# Holliday junction resolvase: a minibinder, mutation by mutation

Target, Holliday junction resolvase: MTIFKFDIEPVAQGRPRATRVGDSIRMYDPKKTANFKTDLRMMAQIAARGKHYKLLDGGLDVSINVFRPIPKSWSRKKRIEAANGLILPTTKPDISNYIKSIEDALNGVLWHDDNATVDIHGKKRYAETGYLTVEIKKIEVSNNEQIGIYRSNQK

Parent sequence, an 80-residue minibinder: VEEAFEEEEEEELIEEYLYNVMRNLKKLKKRLKKLEKYMASNPDIDEDAAFEYKRLKKMIKYFEDFIRVLREALEKLRKR

The predicted pose of the binder on its target:
């Protein structure tokens, strides 16, 4: 199991935009989303190198935790409550859009391909500054006689 | 781990990594320069520009610190 912390304000997947190139329609990310993915990808390449991280084979269990900066406009009491987890971020962007942008940025960097992720967990919380964490572990699959006894024990 | 490179790391590998990091840093600095010119020409507060400015400054510092680490690793390898 490996945990990465990236000190970068999380940006969710924005709606793709369309442009015409010759006879084709091309889809591309909004500038803010594209910038975030580029920055995160490079931070992850640096961090993986620093940890001597080796890409895992097999099925992966991935946890993506997003920490949204607490608005400065909130009262001191409200900011303290948010920092302590008593106020949760129930406004857009959705956790699924954060997962999407982060997976896209880290594809081929922290795992071979997103399709290797068989378990995905996401959390959206407040913090004093924006950051995110990515936790990666290989799902251990038993090869012993227990698996051969009954198929329903495959989880 | 800040200085993660082991003594056995090939000099060529570190140099390649340093080149790639420096190239991306150059792109960030170029964008910051353009943004500073825009902000100087537009005295009214632009919240999107302020957010991008803060982000660029933070990312530039992050990569500059890492370049320092890589250069120190190269110096160690070259001294024997």
């Amino acid at each position: 199991m490996t945990i990465f912390k990236f000190d970068i304000e999380p940006v969710a997947q924005g709606r793709p935009r369309a442009t015409r190139v010759g006879d084709s329609i091309r889809m591309y990310d909004p500038k803010k989303t594209a910038n975030f993915k580029t920055d995160l990808r490079m931070m992850a390449q640096i961090a993986a190198r620093g940890k001597h991280y080796k890409l895992l084979d097999g099925g992966l269990d991935v946890s993506i935790n997003v920490f949204r900066p607490i608005p400065k406009s909130w009262s001191r009491k409200k900011r303290i409550e948010a920092a302590n987890g008593l106020i949760l971020p129930t406004t857009k962007p959705d956790i699924s859009n954060y997962i999407k942008s982060i997976e896209d940025a880290l594809n081929g960097v922290l795992w071979h391909d997103d399709n290797a992720t068989v378990d995905i967990h996401g959390k959206k919380r407040y913090a004093e500054t924006g950051y995110l964490t990515v936790e990666i572990k290989k799902i251990e699959v038993s090869n012993n006689e227990q698996i051969g006894i009954y198929r329903s024990n495959q989880k | 781990v800040e200085e993660a490179f082991e003594e056995e790391e090939e000099e060529e590998l570190i140099e390649e990594y340093l080149y790639n990091v420096m190239r991306n840093l150059k792109k960030l600095k170029k964008r910051l320069k353009k943004l500073e010119k825009y902000m100087a020409s537009n005295p009214d507060i632009d919240e999107d520009a302020a957010f991008e400015y803060k982000r660029l400054k933070k990312m530039i510092k992050y990569f500059e610190d890492f370049i320092r680490v890589l250069r120190e690793a190269l110096e160690k390898l070259r001294k024997r």

Every structure and every binding change below is computed, not measured: the changes come from how a structure prediction model rated each variant's interface.

## Phe5Thr with Glu9Asp

The binder was changed by Phe5Thr and Glu9Asp, both in helix 1. What followed for predicted binding was no net effect, so the parent sequence stayed as it was. Phe5Thr removed an aromatic ring, while Glu9Asp kept the negative charge on a shorter side chain. The model had not settled on a placement for the binder before or after, so no contacts can explain the result.

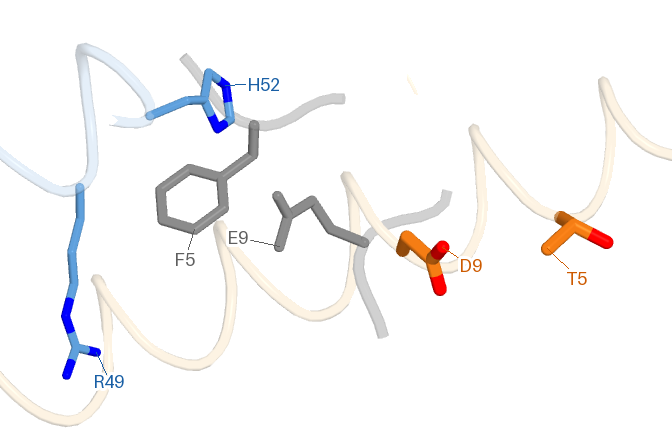
Close-up of Phe5Thr and Glu9Asp, with old side chains in gray, new ones in orange and the target's Arg49 and His52 in blue. Throughout, dashed lines are the polar contacts of just the one model drawn; a bond that most other predictions lack is treated as absent in the text.

## Ile14Thr

Quick pass on Ile14Thr, in helix 1: it seemed to help, with predicted binding better than the parent's. The mutation was carried forward. It replaced a greasy side chain with a smaller, polar one. Thr14 made no lasting contact with the target in the new model, and Ile14 had no reliable placement to compare it with, so the contacts leave the gain unexplained.

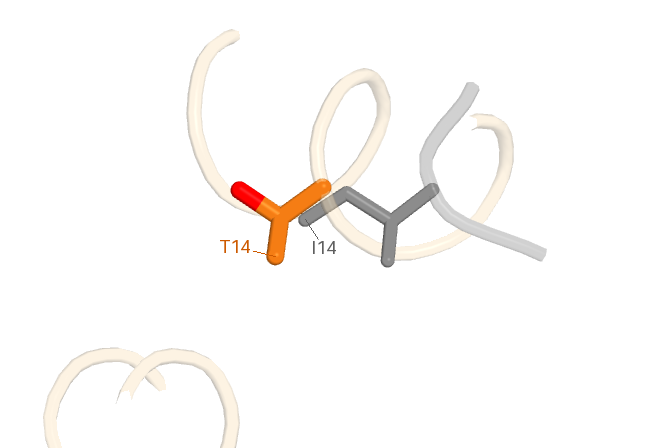
Close-up of Ile14Thr, with no target residue close enough to be drawn.

## Tyr17Thr with Arg55Ala

Model output for Tyr17Thr plus Arg55Ala: binding to the target was predicted to be far worse, and neither mutation was kept. In the parent sequence, Tyr17 (helix 1) lay against the target's Ile46 and Arg49 and hydrogen-bonded to the backbone of Ile46 and Gly50. Arg55 (helix 2) touched the target's Ile8, Asn35 and Phe36 and formed a salt bridge with its Asp39. The variant had no dependable placement. Losing an aromatic ring and a positive charge together probably cost too much, but this pair cannot say which mattered more.

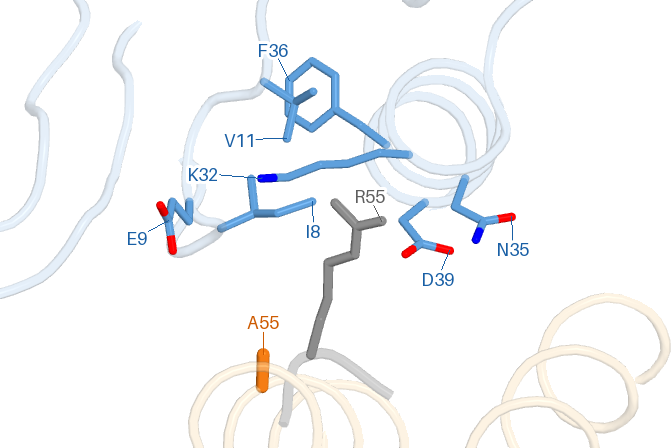
Close-up of Arg55Ala, with the target's Ile8, Glu9, Val11, Lys32, Asn35, Phe36 and Asp39.

## Lys54Tyr

Predicted affinity class for Lys54Tyr, in helix 2: badly compromised. The parent sequence kept Lys54. That lysine had made no lasting contact with the target, and with Tyr54 the model lost its grip on where the binder sits. The contacts therefore don't explain the drop. It does show that a residue outside the interface can still matter to the prediction.

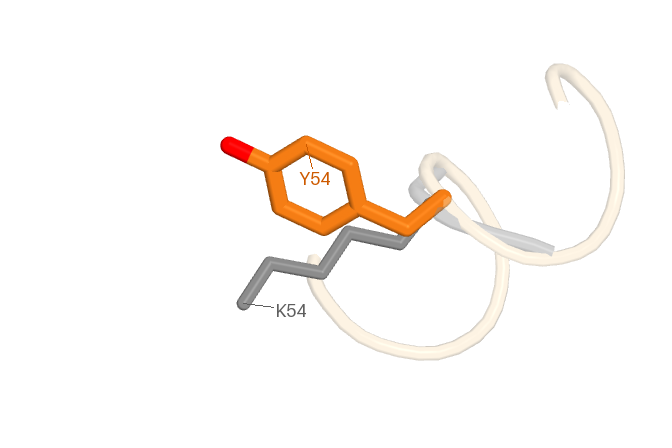
Close-up of Lys54Tyr, laid onto the earlier design's pose, with no target residue close enough to be drawn.

## Asn20Met

Predicted affinity annotation for Asn20Met, in helix 1: a large improvement over the parent sequence, so Met20 was carried forward. Asn20 had made only marginal contact with the target's Arg49. Met20 lay against Gln45, Ile46 and Arg49, while the binder's Arg55 lost its contact with the target's Phe36. The likely reason for the gain is that a longer, nonpolar side chain covers this part of the target better than a short polar one.

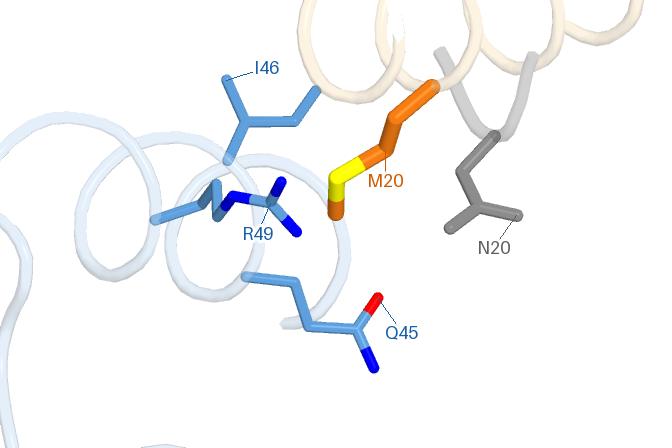
Close-up of Asn20Met, with the target's Gln45, Ile46 and Arg49.

## Tyr17Phe with Ala73Glu

The binder was changed by Tyr17Phe in helix 1 and Ala73Glu in helix 2. What followed for predicted binding was an enhancement, and both mutations were carried forward. Phe17 gave up the tyrosine's hydrogen bonds to the target's backbone but still packed against Ile46 and Arg49. Glu73, where Ala73 had touched nothing lastingly, formed a salt bridge with the target's Arg49.

Elsewhere, Thr14 gained a hydrogen bond to Arg49, Met59 reached the target's Met42 and Tyr62 its Met43, while Met20 lost Ile46. The new charge pairing may have helped, but the two mutations arrived together and the credit cannot be divided.

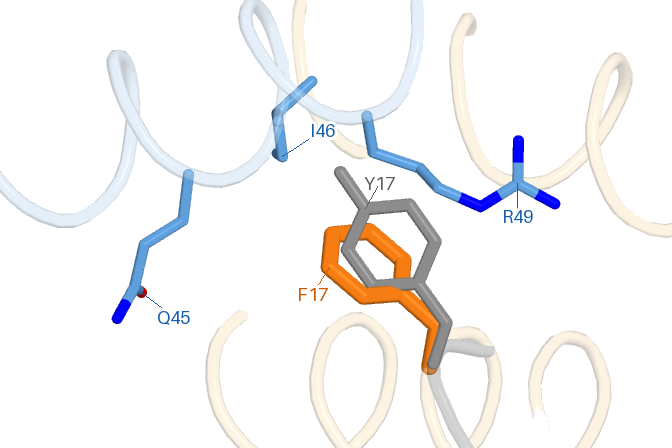
Close-up of Tyr17Phe, with the old binder laid onto the new pose and the target's Gln45, Ile46 and Arg49.

## Phe17Gln

Quick pass on Phe17Gln: it seemed to hurt, with predicted binding far worse, and Phe17 stayed. The ring had rested on the target's Ile46 and Arg49; Gln17 touched Gly50 instead, and the whole pose shifted. Met20 and Glu16 picked up contacts with the target, but Thr14's hydrogen bond to Arg49, Lys58's salt bridge with Asp7 and Met59's contact with Met42 all went. A polar, non-aromatic side chain is probably a poor substitute for the ring here.

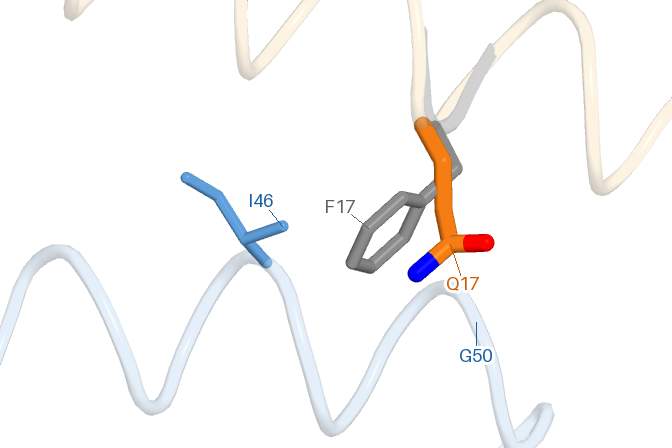
Close-up of Phe17Gln, with the old binder laid onto the new pose and the target's Ile46 and Gly50.

## Thr14Trp

Model output for Thr14Trp: binding to the target was predicted to be far worse, and the parent sequence kept Thr14. The threonine had hydrogen-bonded to the target's Arg49, whereas Trp14 held no lasting contact. Glu16 now formed a salt bridge with Arg49, and Phe17 and Met20 gained contacts, but Met59 lost Met42 and Tyr62 lost both Met43 and Ile46. Tryptophan's bulk was probably hard to accommodate at this position.

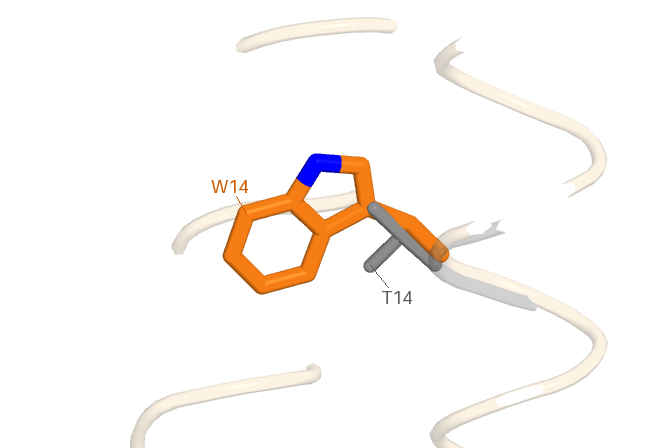
Close-up of Thr14Trp, with the old binder laid onto the new pose and no target residue close enough to be drawn.

## Phe51Pro with Tyr62Met

Predicted affinity class for Phe51Pro plus Tyr62Met, both in helix 2: badly compromised. Neither was kept. Phe51 had packed against the target's Glu9, Val11 and Lys32, and Pro51 made no lasting contact. Met62 kept Met43 but lost Ile46. Arg55 also let go of Asn35 and its packing on Asp39, and Met59 of Met42. Proline tends to disrupt helices, which may be part of the problem, though this variant alone cannot separate the two mutations.

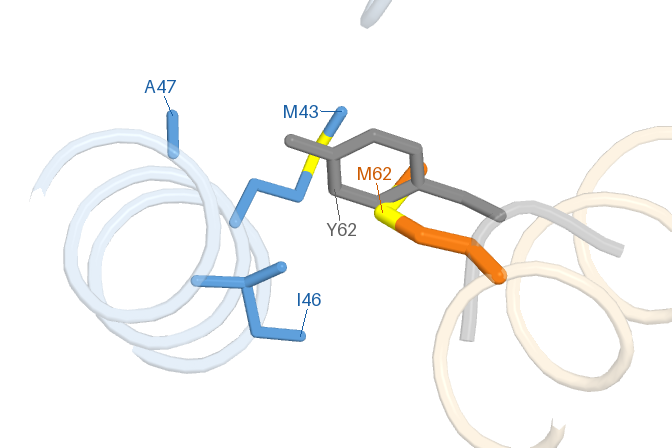
Close-up of Tyr62Met, with the target's Met43, Ile46 and Ala47.

## Leu28Val with Phe66Tyr

Predicted affinity annotation for Leu28Val plus Phe66Tyr: a steep decline from the parent sequence, which kept Leu28 and Phe66. In helix 1, Leu28 had brushed the target's Asp39 and Met42; the shorter Val28 grazed only Met42. In helix 2, Phe66 had packed against Ile46, Arg49 and Gly50. Tyr66 gained a hydrogen bond to the backbone of Gly50 but lost Arg49.

Tyr62 also gained a hydrogen bond, to the backbone of Met43, while Met59 lost that residue. Extra hydrogen bonds evidently did not rescue the prediction, and the blame cannot be assigned to one mutation.

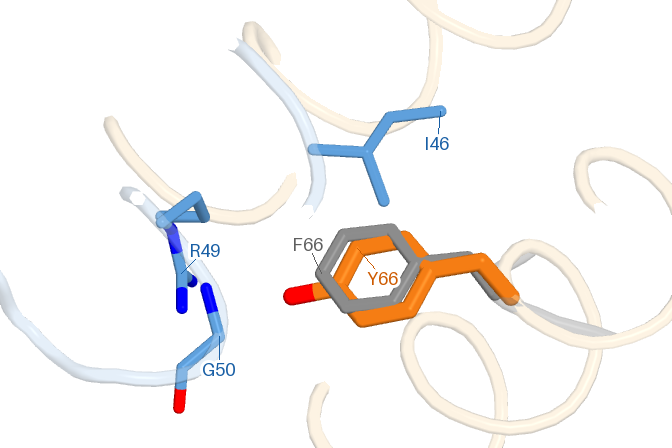
Close-up of Phe66Tyr, with the target's Ile46, Arg49 and Gly50.

## Phe63Tyr

The binder was changed by Phe63Tyr, in helix 2. What followed for predicted binding was a severe impairment, and Phe63 stayed. The phenylalanine had packed against the target's Met42 and Ile46; Tyr63 kept only Met42. Val21 lost Ile46, Arg31 its salt bridge with Asp39 and Arg55 its contact with Ile8, against one new hydrogen bond from Lys58 to the backbone of Asp7. The added hydroxyl is probably unwelcome beside these nonpolar side chains.

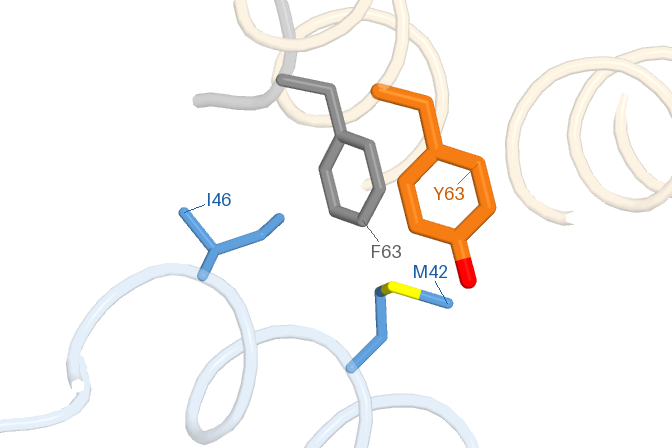
Close-up of Phe63Tyr, with the target's Met42 and Ile46.

## Glu73Phe

Quick pass on Glu73Phe: it seemed to hurt, with predicted binding far worse, and the parent sequence kept Glu73. The glutamate's salt bridge with the target's Arg49 disappeared, and Phe73 made no lasting contact in its place. Thr14's hydrogen bond to Arg49 and Lys58's salt bridge with Asp7 were lost as well. Arg55 traded packing on Asp39 for Phe36. The simplest reading is that a neutral ring cannot replace a negative charge facing an arginine.

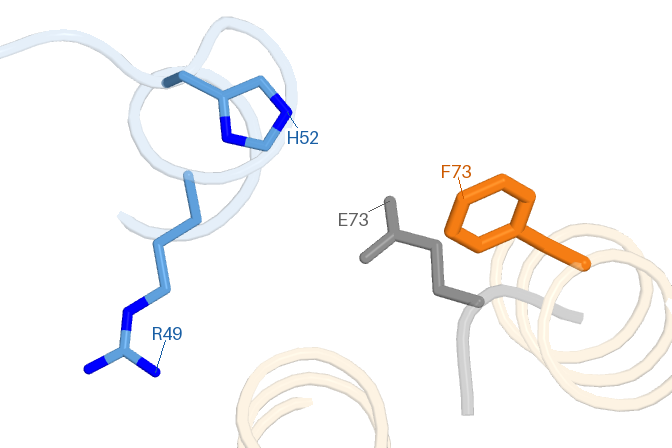
Close-up of Glu73Phe, with the target's Arg49 and His52.

## Phe51Asp

Model output for Phe51Asp: binding to the target was predicted to be far worse, so Phe51 stayed. Its packing on the target's Glu9, Val11 and Lys32 gave way to a salt bridge between Asp51 and the target's Lys72. Met20 gained Met42, but Arg55 lost its packing on Ile8, Asn35 and Asp39. One new charge pair did not make up for the lost ring, perhaps partly because the aspartate brings a negative charge to a site that includes Glu9.

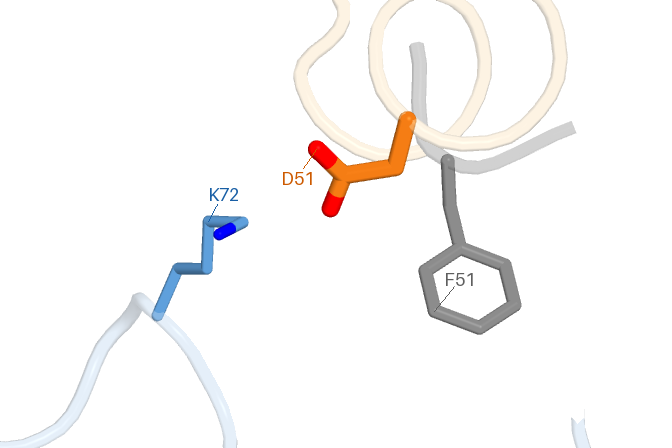
Close-up of Phe51Asp, with the old binder laid onto the new pose and the target's Lys72.

## Tyr62Met

Predicted affinity class for Tyr62Met, this time on its own: improved. Met62 was carried forward. Tyr62 had packed against the target's Met43 and Ile46; Met62 kept Met43 only, and Arg55 lost its contact with Asn35. Fewer contacts and a better prediction do not obviously fit together, so the contacts leave this gain unexplained. The result does suggest that Pro51 was the damaging half of the earlier pair.

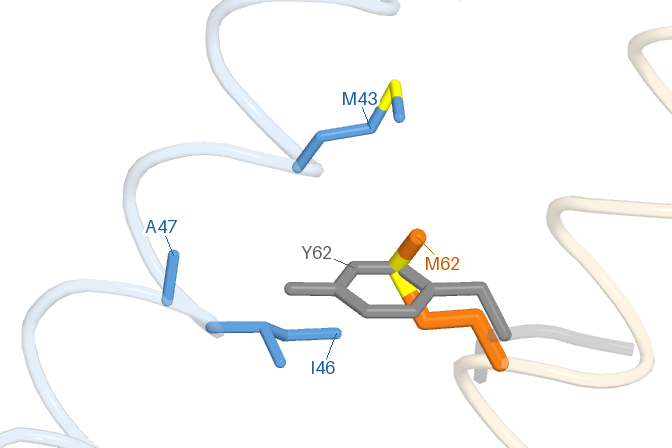
Close-up of Tyr62Met on its own, with the target's Met43, Ile46 and Ala47.

## Asn24Tyr

Predicted affinity annotation for Asn24Tyr, in helix 1: a steep decline from the parent sequence, which kept Asn24. Asn24 had touched the target's Met42. Tyr24 did more locally, packing against Thr38, Asp39 and Met42 and hydrogen-bonding to Asp39. Yet Leu28 and Met59 both lost Met42, and the binder's Asp48 lost its salt bridge with the target's Lys32. The larger side chain probably displaced neighbors that were worth more.

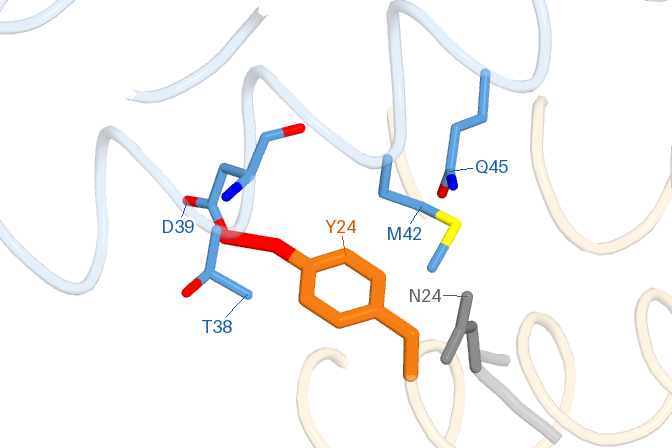
Close-up of Asn24Tyr, with the target's Thr38, Asp39, Met42 and Gln45.

## Glu12Ala

The binder was changed by Glu12Ala, in helix 1. What followed for predicted binding was no net effect, and the parent sequence kept Glu12. Neither the charged glutamate nor the small alanine made a lasting contact with the target, which fits a position outside the working interface.

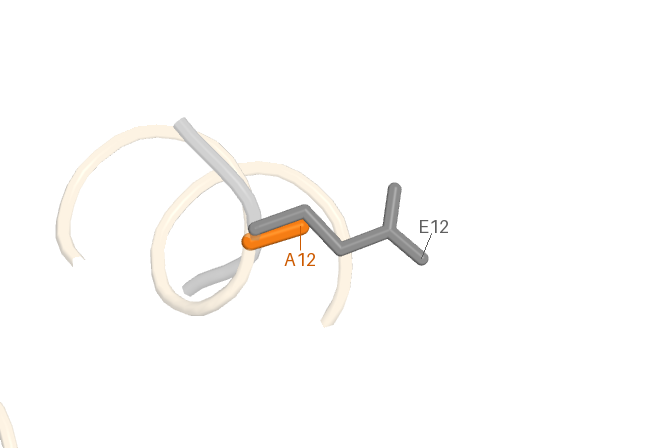
Close-up of Glu12Ala, with no target residue close enough to be drawn.

## Val21Thr

Quick pass on Val21Thr, in helix 1: it seemed binding-neutral in the prediction, and Val21 stayed. The valine had packed against the target's Ile46, while Thr21 only grazed it. The two side chains are similar in size, which may be why the swap to a more polar one was tolerated.

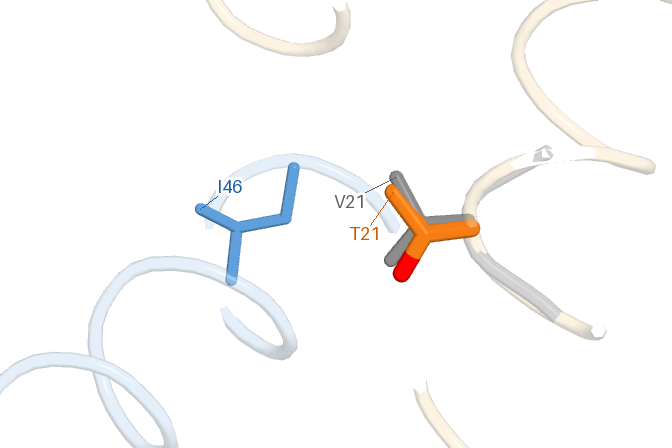
Close-up of Val21Thr, with the target's Ile46.

## Arg31Asp

Model output for Arg31Asp, in helix 1: binding to the target was predicted to be far worse, and Arg31 was kept. The arginine had formed a salt bridge with the target's Asp39, and Asp31 held no lasting contact. Phe17, Met20 and Arg55 each gained a contact, but Val21 lost Ile46, Leu28 lost Met42 and Asp48 lost its salt bridge with Lys32. Placing a negative charge near Asp39 likely swapped attraction for repulsion.

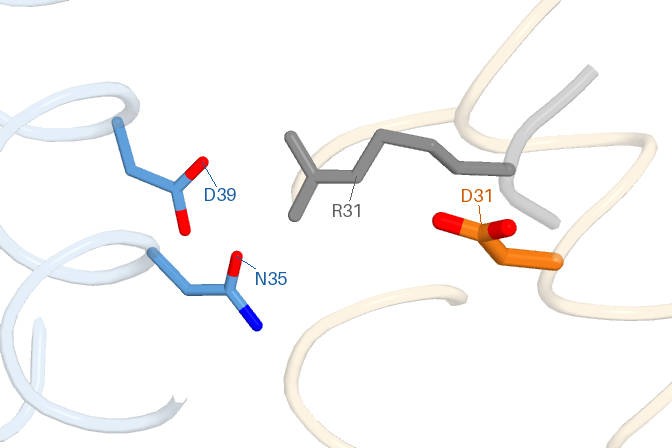
Close-up of Arg31Asp, with the target's Asn35 and Asp39.

## The final design

The best design overall was the variant carrying Ile14Thr, Tyr17Phe, Asn20Met, Tyr62Met and Ala73Glu. Its predicted binding was far better than the starting design's, and the model placed it confidently.

Final sequence: VEEAFEEEEEEELTEEFLYMVMRNLKKLKKRLKKLEKYMASNPDIDEDAAFEYKRLKKMIKMFEDFIRVLREELEKLRKR

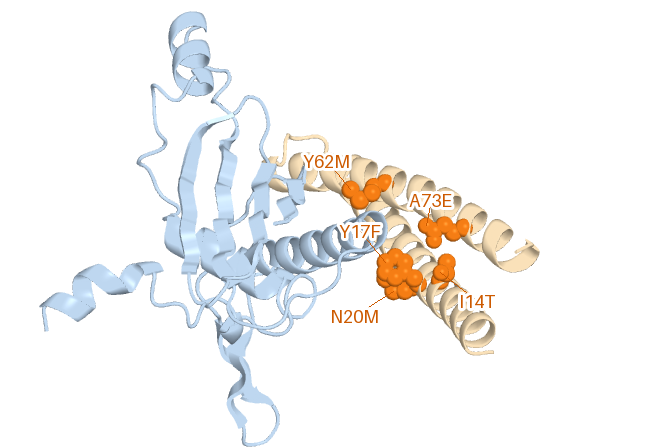
The whole final complex, with the target in pale blue, the binder in pale orange and the side chains that differ from the start as orange spheres.

## What this target wants from a binder

The predictions favor two helices that cover the target's nonpolar patch around Met42, Met43 and Ile46 while matching the charges at its edges.

For the nonpolar part, they favor phenylalanine at 63, where even tyrosine did badly, and at 51, where aspartate failed alone and proline failed in a pair. Position 17 wants an aromatic ring: phenylalanine and tyrosine both appeared in good designs, while glutamine did not. Methionine is favored over asparagine at 20 and over tyrosine at 62. Leu28 and Phe66 look worth keeping, though they were only changed together.

For the charges, the predictions favor arginine at 31, facing the target's Asp39, and glutamate at 73, facing its Arg49. Arg55 also pairs with Asp39, but it was only removed alongside Tyr17, so its own weight is unproven. Asp48 with Lys32 and Lys58 with Asp7 complete the pattern, though neither was mutated.

Size matters too. Small, polar threonine is favored at 14 over both isoleucine and tryptophan, and asparagine at 24 over tyrosine, even though that tyrosine made more contacts of its own. Lys54 is best left alone despite touching nothing. Positions 12 and 21 tolerated the single change tried at each; 5 and 9 did as well, but only before the binder had a reliable placement.

What to avoid, on these predictions, is polar groups in place of the nonpolar contacts, bulky rings at 14 and 24, and any loss or reversal of charge opposite Asp39 or Arg49. A new contact is no guarantee of a gain if its neighbors lose theirs.